Substitutions in an antibody Fv against a DUF4160 domain-containing protein

The target was a DUF4160 domain-containing protein, with this sequence: MPTVLRVGGYRFFFYSMEGNEPSHIHVESGENVAKYWLEPVSLAMNDGFRSHELTKLRMLVIEHKNTFREAWDAHFGS

The starting Fv, with its heavy and light chains each numbered sequentially, was: VH: QVQLVQSGAEVKKPGASVKVSCKASGYTFLLYYMNWVRQAPGQGLEWIGWIFPEEGTTKYNEKFKGRVTMTRDTSISTAYMELSRLRSDDTAVYYCATLVFRGYEQIPYWGQGTLVTVSS VL: DIQMTQSPSSLSASVGDRVTITCKASQNILDFLAWFQQKPGKAPKALIYSATSLQSGVPSRFSGSGSGTDFTLTISSLQPEDFATYYCQQLFNSPFTFGQGTKLEIK

The predicted pose of the binder on its target:
């Protein structure tokens, strides 16, 4: 499960294995977890984050979308 | 042809523990949250917790924290839920389920249920 | 915890009727809502995911609407096999709570 980015106390990563899911990124902070689709950026799963944090996280995912997509393609696209 | 097959019904005395198994097939077990839900006779549905099989990480409904343990064996694609210090109001059918949070891929499957009866 | 309140708790309707069941969340859950059908002695069956999306293999007479806090399940023309109990569930944040259920009786 490679870490792609650490910012603001958040860890952005994806798992080493994938199913048939579209490109996405996981985020964690403490016991809180969420998942965002990348195309387009939208919340896929949440457990623990409150609405205002999810809004902030969505903006971070949008801001770093190209980084996450490149890391995804490098890891799963070969 | 996704299937979630659970272990058989159990009768327990108060104070005992029960461990229910859920064997998954037809999808990639490691990549999807496994949820546990129960239903007391004649009552509604109650979410107990989830386990993420790849990491083995868990989240429990606070109501059950301290009495529930969720585990898995990835080599046989099987999830387990153990509930300890059983009480009569733990009598219920216990289900494992892959729930669709929000998303693209759909694996909304439920096990057949396991009746756990707690009686003196 | 997010509370889910269903209305009505039970209803009777005739074959061919349009039936609506509502579900209200105690806080905004976006579109993270599912609807299930449960027949006696059986596991629940998923009908609707993401508030409005029909599960594969579910008849088109079932539909879901709403977002935020107010959600509706509609059966456009009730069939005899639709006799069941219906549940909503929020999937926005744990504990992933269910509504109390709506028992639908035919006649």
């Amino acid at each position: 499960m490679p870490t792609v980015l650490r910012v603001g106390g958040y860890r952005f990563f994806f798992y080493s294995m994938e199913g048939n899911e579209p490109s996405h990124i996981h985020v964690e902070s403490g016991e809180n977890v969420a998942k965002y689709w990348l195309e387009p950026v939208s919340l896929a799963m949440n457990d623990g984050f409150r609405s205002h944090e999810l809004t902030k996280l969505r903006m971070l995912v949008i801001e770093h979308k190209n980084t996450f997509r490149e890391a995804w393609d490098a890891h799963f696209g070969s | 042809q996704v299937q979630l097959v659970q272990s058989g019904a159990e009768v327990k005395k108060p104070g005992a523990s029960v461990k229910v198994s859920c064997k998954a097939s037809g999808y990639t077990f490691l990549l999807y949250y496994m949820n546990w839900v129960r239903q007391a006779p004649g009552q509604g549905l109650e979410w107990i917790g989830w386990i993420f099989p790849e990491e083995g990480t868990t989240k429990y409904n606070e109501k059950f924290k301290g009495r529930v343990t969720m585990t898995r064996d990835t080599s046989i694609s099987t999830a387990y839920m153990e509930l300890s210090r059983l009480r009569s109001d733990d009598t219920a059918v216990y289900y494992c389920a892959t729930l669709v949070f929000r998303g693209y891929e759909q694996i909304p499957y439920w096990g057949q249920g396991t009746l756990v009866t707690v009686s003196s | 915890d997010i509370q889910m309140t269903q209305s009505p708790s039970s209803l009777s309707a005739s074959v061919g009727d349009r039936v609506t069941i509502t579900c209200k969340a105690s806080q905004n859950i976006l579109d993270f809502l599912a609807w299930f059908q449960q027949k006696p002695g059986k596991a629940p069956k998923a009908l609707i995911y993401s508030a409005t999306s029909l599960q594969s293999g579910v008849p088109s007479r079932f539909s879901g609407s709403g977002s935020g806090t107010d959600f509706t399940l509609t059966i456009s023309s009730l069939q005899p096999e639709d006799f069941a109990t219906y549940y909503c569930q929020q999937l926005f944040n744990s504990p992933f709570t269910f509504g109390q259920g709506t028992k639908l009786e035919i006649k």

All structures and binding outcomes here were predicted by computation, and none came from an experiment.

The modeled complex suggested that heavy Y33N/Y104D loosened binding compared with the starting design, which served as the first reference. Heavy Y33 in CDR-H1 had packed on target M45, and heavy Y104 in CDR-H3 on target P22 and W37. The variant could not be placed reliably, so its contacts were unknown. Trading both rings for small polar groups probably gave up useful hydrophobic surface.

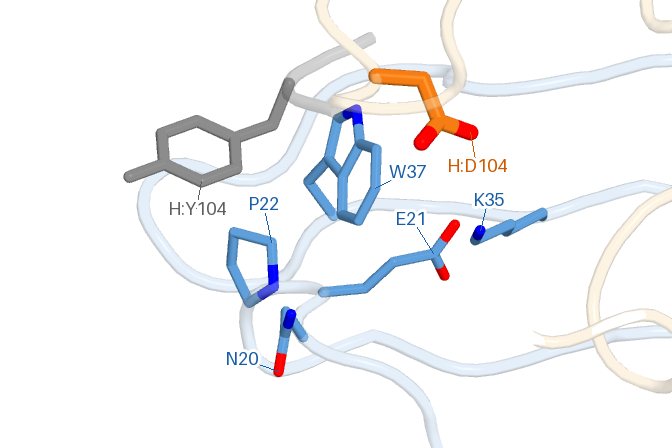
Heavy Y104D overlaid on the reference pose near target N20, E21, P22, K35 and W37, with the old side chain gray, the new one orange and target residues blue. In every panel, a dashed line is a polar contact in that particular model; the text goes by what most predictions agree on, which may be fewer bonds.

Carrying heavy R102E/G103D, the Fv was predicted to form a much weaker interaction than the reference. In CDR-H3, heavy R102 had hydrogen bonded to the backbone of target L43 and, through its own backbone, to target A44, while heavy G103 grazed target W37. Again no trustworthy pose emerged. Adjacent carboxylates plausibly suited this nonpolar patch poorly, and glutamate cannot donate hydrogen bonds as arginine does. Neither substitution was kept.

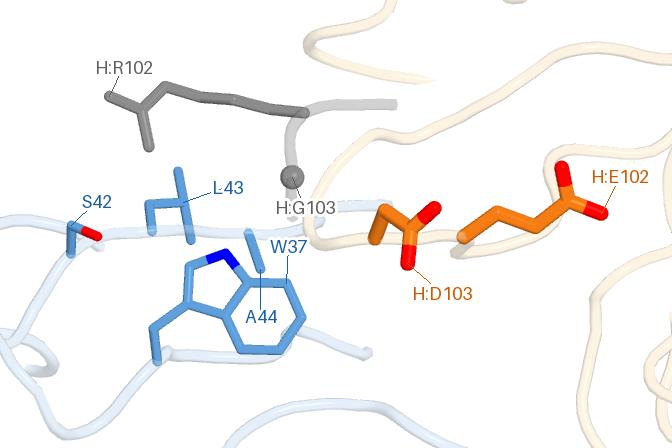
Heavy R102E/G103D overlaid on the reference pose beside target W37, S42, L43 and A44.

With heavy L31P/W50Y, predicted affinity improved, and this variant became the reference. Heavy L31 in CDR-H1 had packed on target M17 and E18, whereas proline only brushed E18. In CDR-H2, heavy Y50 hydrogen bonded to target D47 as the tryptophan had. An unfavorable close approach between heavy E105 and target E21 disappeared, but so did some contacts from heavy K59 and light N93. Less charge repulsion or a stiffer CDR-H1 might have helped, though the contacts gave no clear explanation and neither substitution could be credited alone.

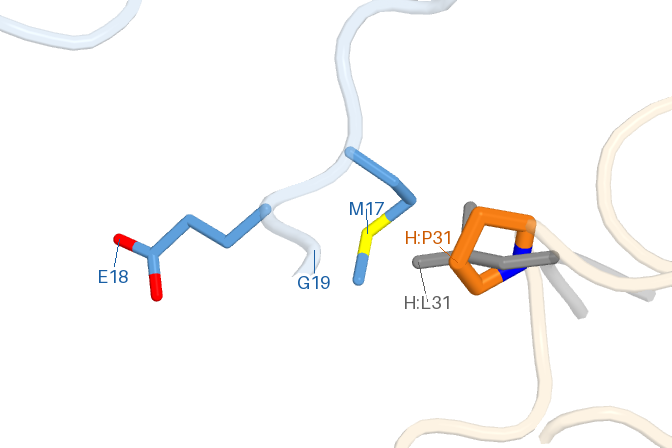
Heavy L31P next to target M17, E18 and G19.

The heavy E54Y variant was expected to associate with the target more readily than the reference, and it was carried forward. The CDR-H2 glutamate had packed on target Y15 and M17 and hydrogen bonded to the backbone of target S16. Tyrosine preserved all of this and also bonded to the M17 backbone. An aromatic ring with a polar tip seemed well matched to a loop offering both greasy side chains and exposed backbone.

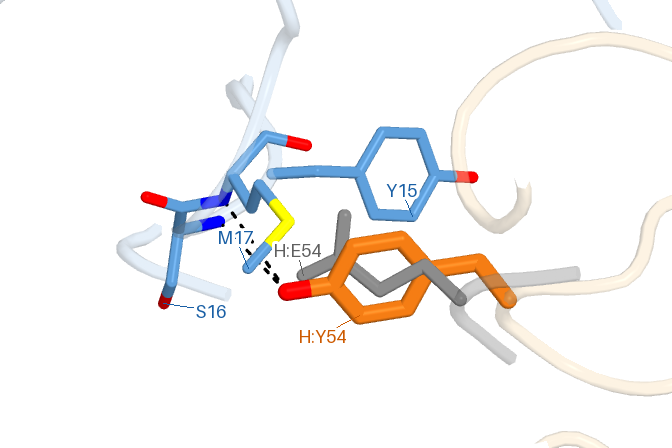
Heavy E54Y with target Y15, S16 and M17.

Modeling suggested that heavy Y104M tightened binding, making it the next reference. The tyrosine had spread across target E21, P22 and W37 and hydrogen bonded to the backbone of target N20. Methionine packed on W37 alone, but heavy Y32 gained a hydrogen bond to target E21, and light F96 packed on target D47. A slimmer, flexible side chain may have covered the tryptophan while letting the neighboring loops settle more favorably.

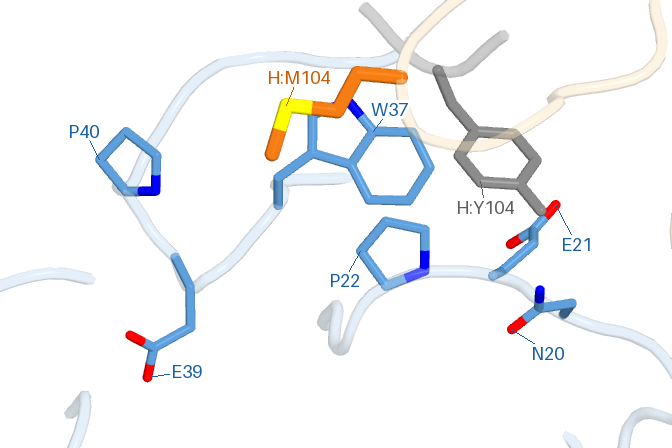
Heavy Y104M among target N20, E21, P22, W37, E39 and P40.

With heavy F101H and light S94T, the computed interaction was far weaker than that of the reference. Heavy F101 in CDR-H3 had packed on target W37 and A44, while histidine made only glancing contact with target K35. In CDR-L3, light T94 kept the serine's hydrogen bonds to target D47 and added packing there, although light F96 lost its own. Putting a polar ring in a hydrophobic site looked the likelier cause, but the two changes were not separated.

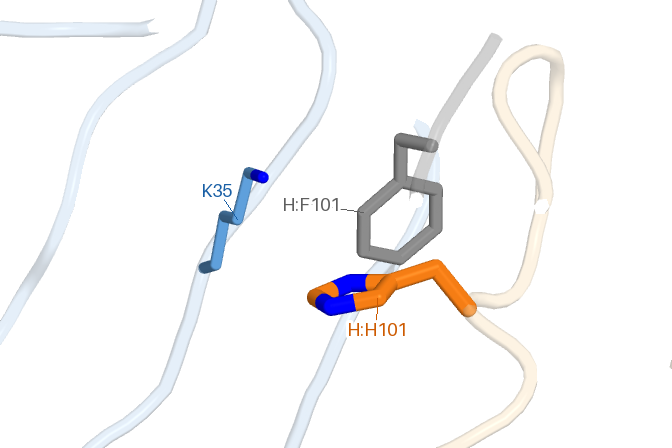
Heavy F101H near target K35, with the reference Fv overlaid on the variant's pose.

For heavy E55R/G103I, modeled affinity fell below the reference. Heavy E55 in CDR-H2 had packed on and hydrogen bonded to target Y15. Arginine packed on target M1 and Y15 and formed a salt bridge with target E28, but it lost the hydrogen bond and sat close to the like-charged target R11. Heavy I103 made little more contact than glycine had, and the bond from heavy Y32 to target E21 disappeared. Repulsion may have offset the new salt bridge, or isoleucine may have strained the loop.

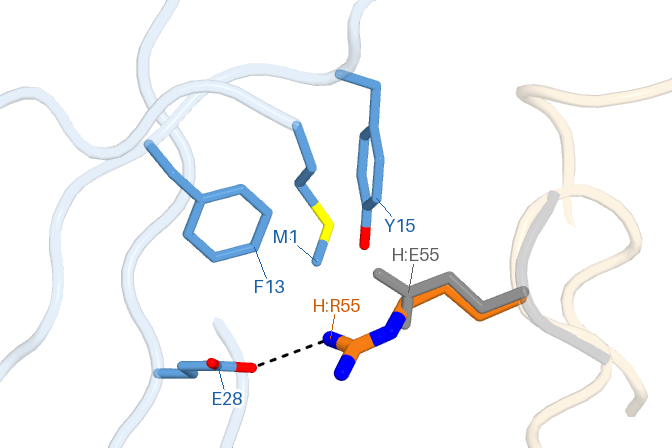
Heavy E55R with target M1, F13, Y15 and E28.

The variant with heavy K59H and light S94E was predicted to associate much less readily than the reference. Heavy K59 in CDR-H2 had formed a salt bridge with target D47 and bonded to the backbone of target E31, while light S94 had hydrogen bonded to D47 through both side chain and backbone. The model found no dependable arrangement for the variant. Removing a positive partner from that aspartate while placing a negative charge beside it was probably a poor electrostatic match.

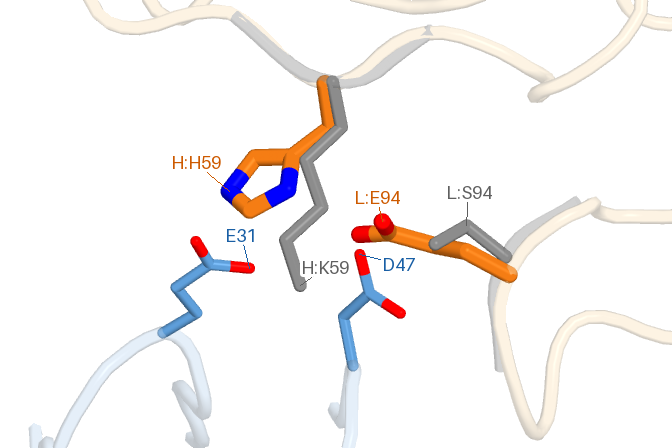
Light S94E and heavy K59H overlaid on the reference pose around target E31 and D47.

The modeled complex indicated that light F32Y loosened binding greatly. This CDR-L1 phenylalanine had packed on target L43 and A44. Tyrosine still packed on L43 and gained a hydrogen bond to its backbone, but no longer packed on A44, and heavy Y32 lost its hold on target E21. The added hydroxyl may have shifted how the Fv sat against the strand, costing more than the new bond returned.

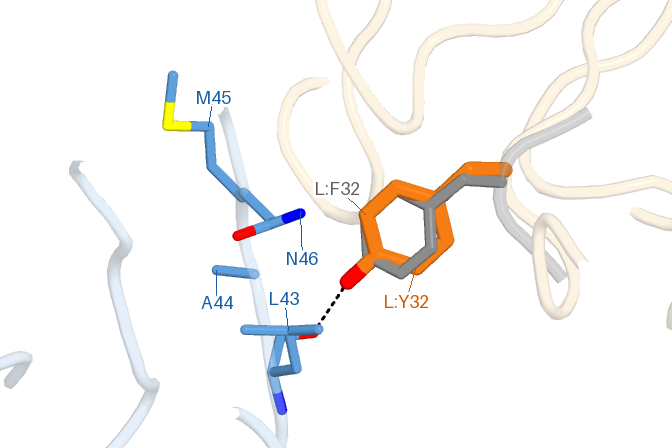
Light F32Y against target L43, A44, M45 and N46.

Carrying heavy F101I, the Fv made a weaker predicted interaction than the reference. Where phenylalanine had packed on target W37 and A44, isoleucine only skimmed those residues and target E21. Since both side chains are nonpolar, this single substitution suggested that hydrophobicity was not enough, and that the site needed the reach and flat face of a ring.

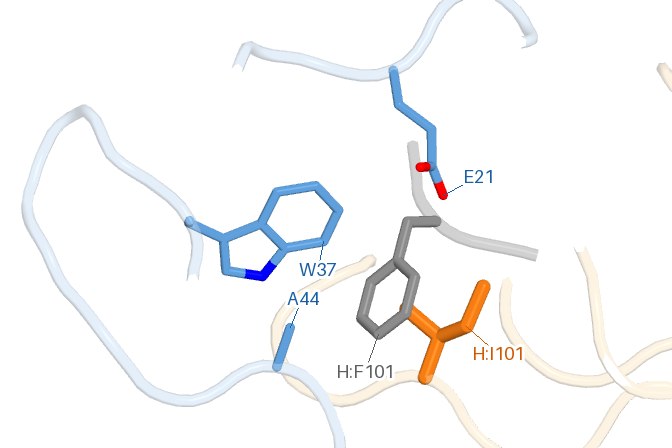
Heavy F101I near target E21, W37 and A44, with the reference Fv overlaid on the variant's pose.

With heavy Y50W/F101Y, predicted affinity dropped sharply. The restored heavy W50 hydrogen bonded to target D47 but lacked the tyrosine's packing there. Heavy Y101 packed on target K35, W37 and M45, leaving A44. Heavy L99, R102 and M104 gained contacts, while heavy Y32 lost its bond to target E21 and light F32 came off target A44. The interface appeared to have rearranged, and the new contacts evidently did not compensate. Either substitution could have been responsible.

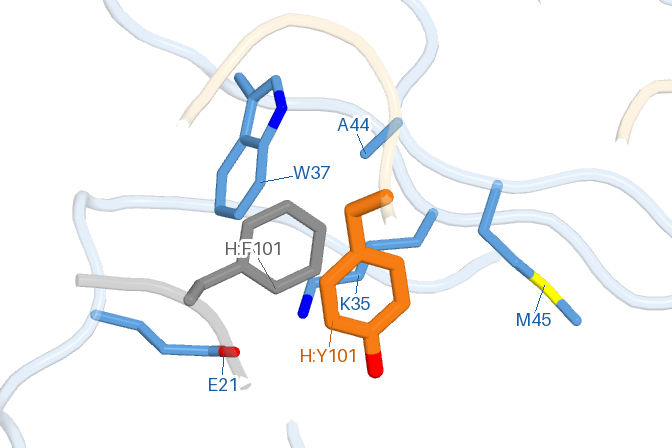
Heavy F101Y with target E21, K35, W37, A44 and M45, the reference Fv overlaid on the variant's pose.

Bearing heavy M104R and light F96Y, the variant was expected to associate less readily than the reference. Heavy R104 still packed on target W37 and added a hydrogen bond to the backbone of target E39. In CDR-L3, light Y96 traded packing on target D47 for a bond to the backbone of target N46, and heavy Y32 again lost its bond to target E21. The new polar groups may not have repaid the cost of shedding their water.

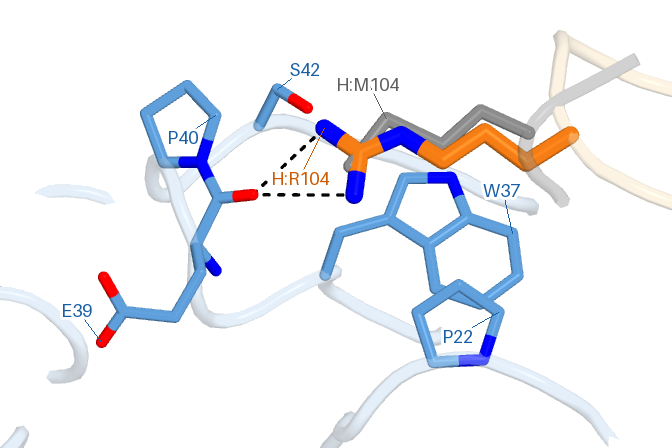
Heavy M104R among target P22, W37, E39, P40 and S42.

The model suggested that heavy Y33W/V100I tightened binding, and the pair was carried into the reference. Heavy Y33 had packed only on target M45, whereas the larger tryptophan spanned target V33, M45 and D47. Light F32 also came to pack on M45. Heavy position 100 in CDR-H3 made no consistent target contact as either valine or isoleucine. Broader coverage by the indole was the more visible explanation, though isoleucine could have helped by shaping the loop.

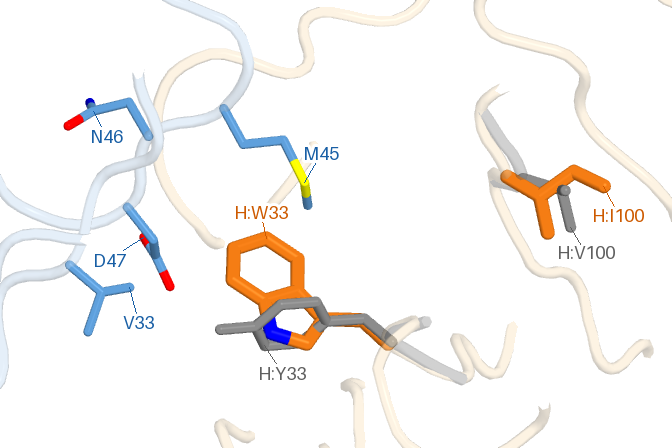
Heavy Y33W/V100I with target V33, M45, N46 and D47.

With heavy Y54T and light N93S, the computed interaction was much weaker than that of the reference. Heavy Y54 had packed on target Y15 and bonded to the backbone of target S16, but threonine scarcely reached Y15. Light N93 in CDR-L3 had hydrogen bonded to target N46 and the backbone of target G48, which serine only grazed. Heavy T28, W33 and E55 also lost contacts, although heavy L30 picked up target M17. Both replacements seemed too short for their sites.

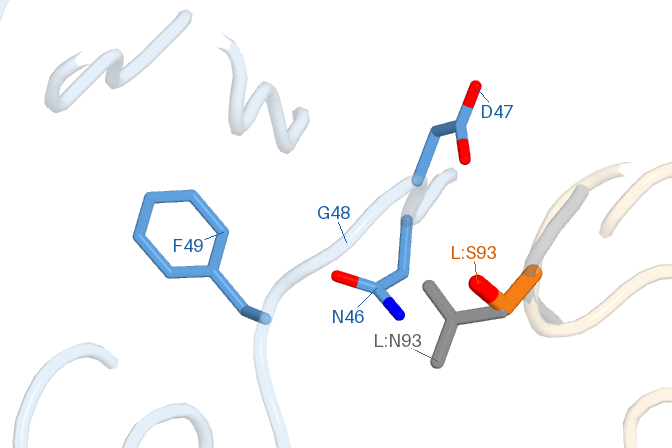
Light N93S beside target N46, D47, G48 and F49.

For heavy Y32L with light N93F, modeled affinity was greatly diminished. Leucine in CDR-H1 made no lasting contact, giving up the tyrosine's packing and hydrogen bond on target E21. Light F93 packed along target G48, F49 and R50 but could not make the asparagine's hydrogen bonds. Heavy Y54 and R102 gained contacts, while heavy T28, W33 and E55 lost some. The extra nonpolar contact apparently did not replace the specific polar pairings.

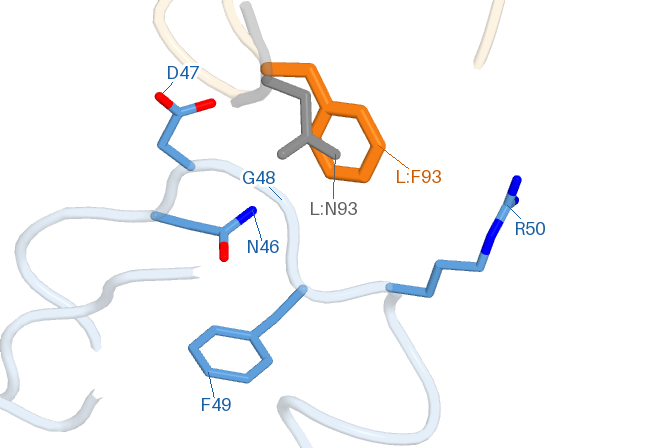
Light N93F along target N46, D47, G48, F49 and R50.

The heavy G103L variant was predicted to associate far less readily than the reference. Glycine had only brushed target P22 and W37, and leucine packed properly on W37, with heavy R102 gaining a bond to the backbone of target L43. However, heavy W33 came off target V33 and D47, and heavy Y32 lost its bond to target E21. Together with the aspartate and isoleucine variants, this suggested that CDR-H3 needed glycine's small size or backbone freedom here.

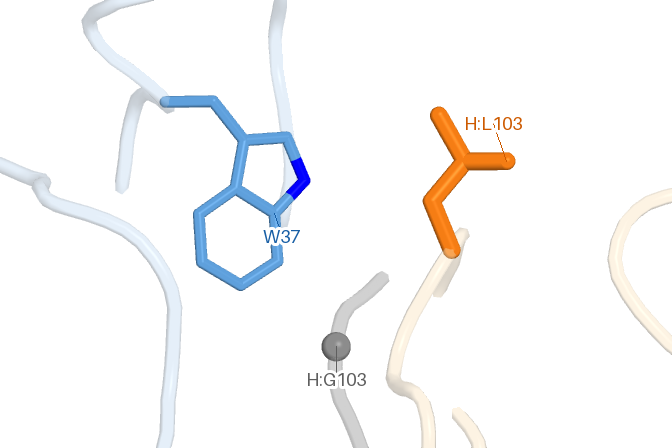
Heavy G103L against target W37, with the reference Fv overlaid on the variant's pose.

Modeling indicated that heavy F101Y with light S94K loosened binding substantially. Heavy F101 had by then been packing on target E21, W37, A44 and M45. Tyrosine kept E21 and W37, but replaced the remaining packing with a bond to the A44 backbone. Light K94 swapped serine's side-chain hydrogen bond to target D47 for a salt bridge and packing, while neighboring light N93 lost contacts with target N46 and G48, and heavy E55 lost its bond to target Y15. Lysine may have crowded CDR-L3, or the tyrosine hydroxyl may have disturbed the hydrophobic patch.

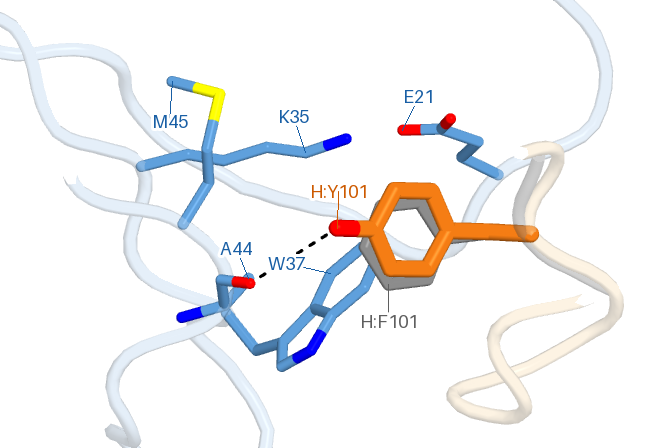
Heavy F101Y among target E21, K35, W37, A44 and M45.

Carrying heavy P31V and light N93R, the Fv had a far weaker predicted interaction than the reference. Heavy V31, like proline, touched the target only lightly. Light R93 packed on target G48 but lost the asparagine's hydrogen bonds. Heavy L30 and E105 gained packing, while heavy W33 came off target V33 and D47 and heavy E55 lost its bond to target Y15. Serine, phenylalanine and arginine had now each broken the light N93 bonds, which pointed to asparagine's length and amide group, although each came with a second substitution.

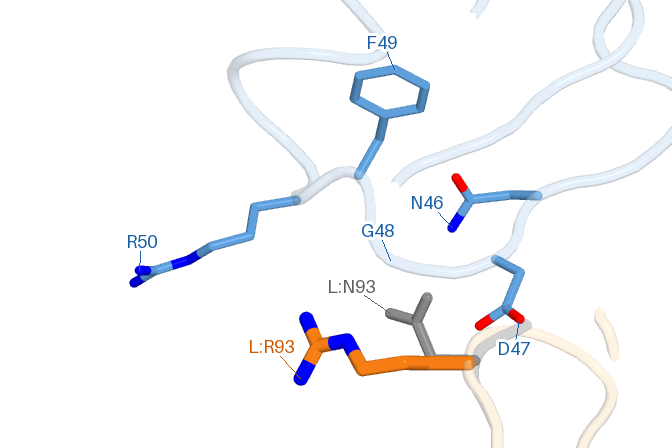
Light N93R beside target N46, D47, G48, F49 and R50.

The best design overall therefore carried heavy L31P/Y33W/W50Y/E54Y/V100I/Y104M with an unchanged light chain. It was predicted to bind far better than the start, with a confidently modeled interface.

Its sequence was: VH: QVQLVQSGAEVKKPGASVKVSCKASGYTFLPYWMNWVRQAPGQGLEWIGYIFPYEGTTKYNEKFKGRVTMTRDTSISTAYMELSRLRSDDTAVYYCATLIFRGMEQIPYWGQGTLVTVSS VL: DIQMTQSPSSLSASVGDRVTITCKASQNILDFLAWFQQKPGKAPKALIYSATSLQSGVPSRFSGSGSGTDFTLTISSLQPEDFATYYCQQLFNSPFTFGQGTKLEIK

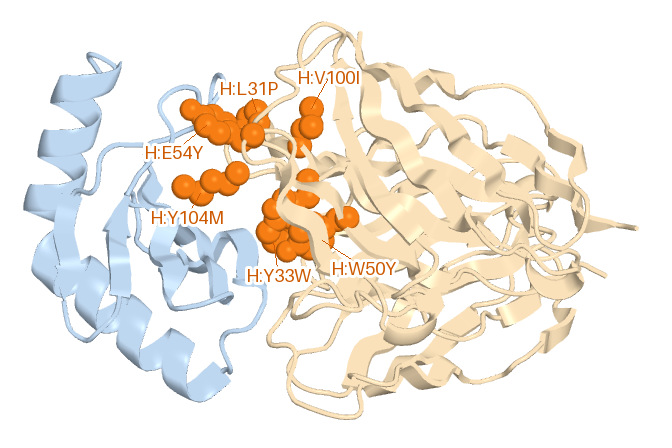
The whole final complex, with the target pale blue, the Fv pale orange and side chains that differ from the start as orange spheres.

The predictions favored nonpolar coverage of target V33, W37 and L43 through M45, supplied by tryptophan at heavy 33, phenylalanine at heavy 101 and light 32, and flexible methionine at heavy 104, with glycine retained at heavy 103. Target D47 was best served by hydrogen bonds from heavy Y50 and light S94, a salt bridge from heavy K59 and packing from light F96. Beside it, light N93 paired with target N46 and G48, and light F92 rested on target S51 and L54. On the target loop from Y15 to E21, the models favored tyrosine at heavy 54 and 32, supported by heavy F52 and E55.

The predictions argued against acidic residues facing target W37 or D47, bulk at heavy 103, smaller side chains at heavy 101, and hydroxyls added to the packing phenylalanines. Support was firmest for heavy 54, 101, 103 and 104 and light 32, which were each changed alone. A new hydrogen bond or salt bridge was seldom enough for a predicted gain when existing contacts were lost in exchange.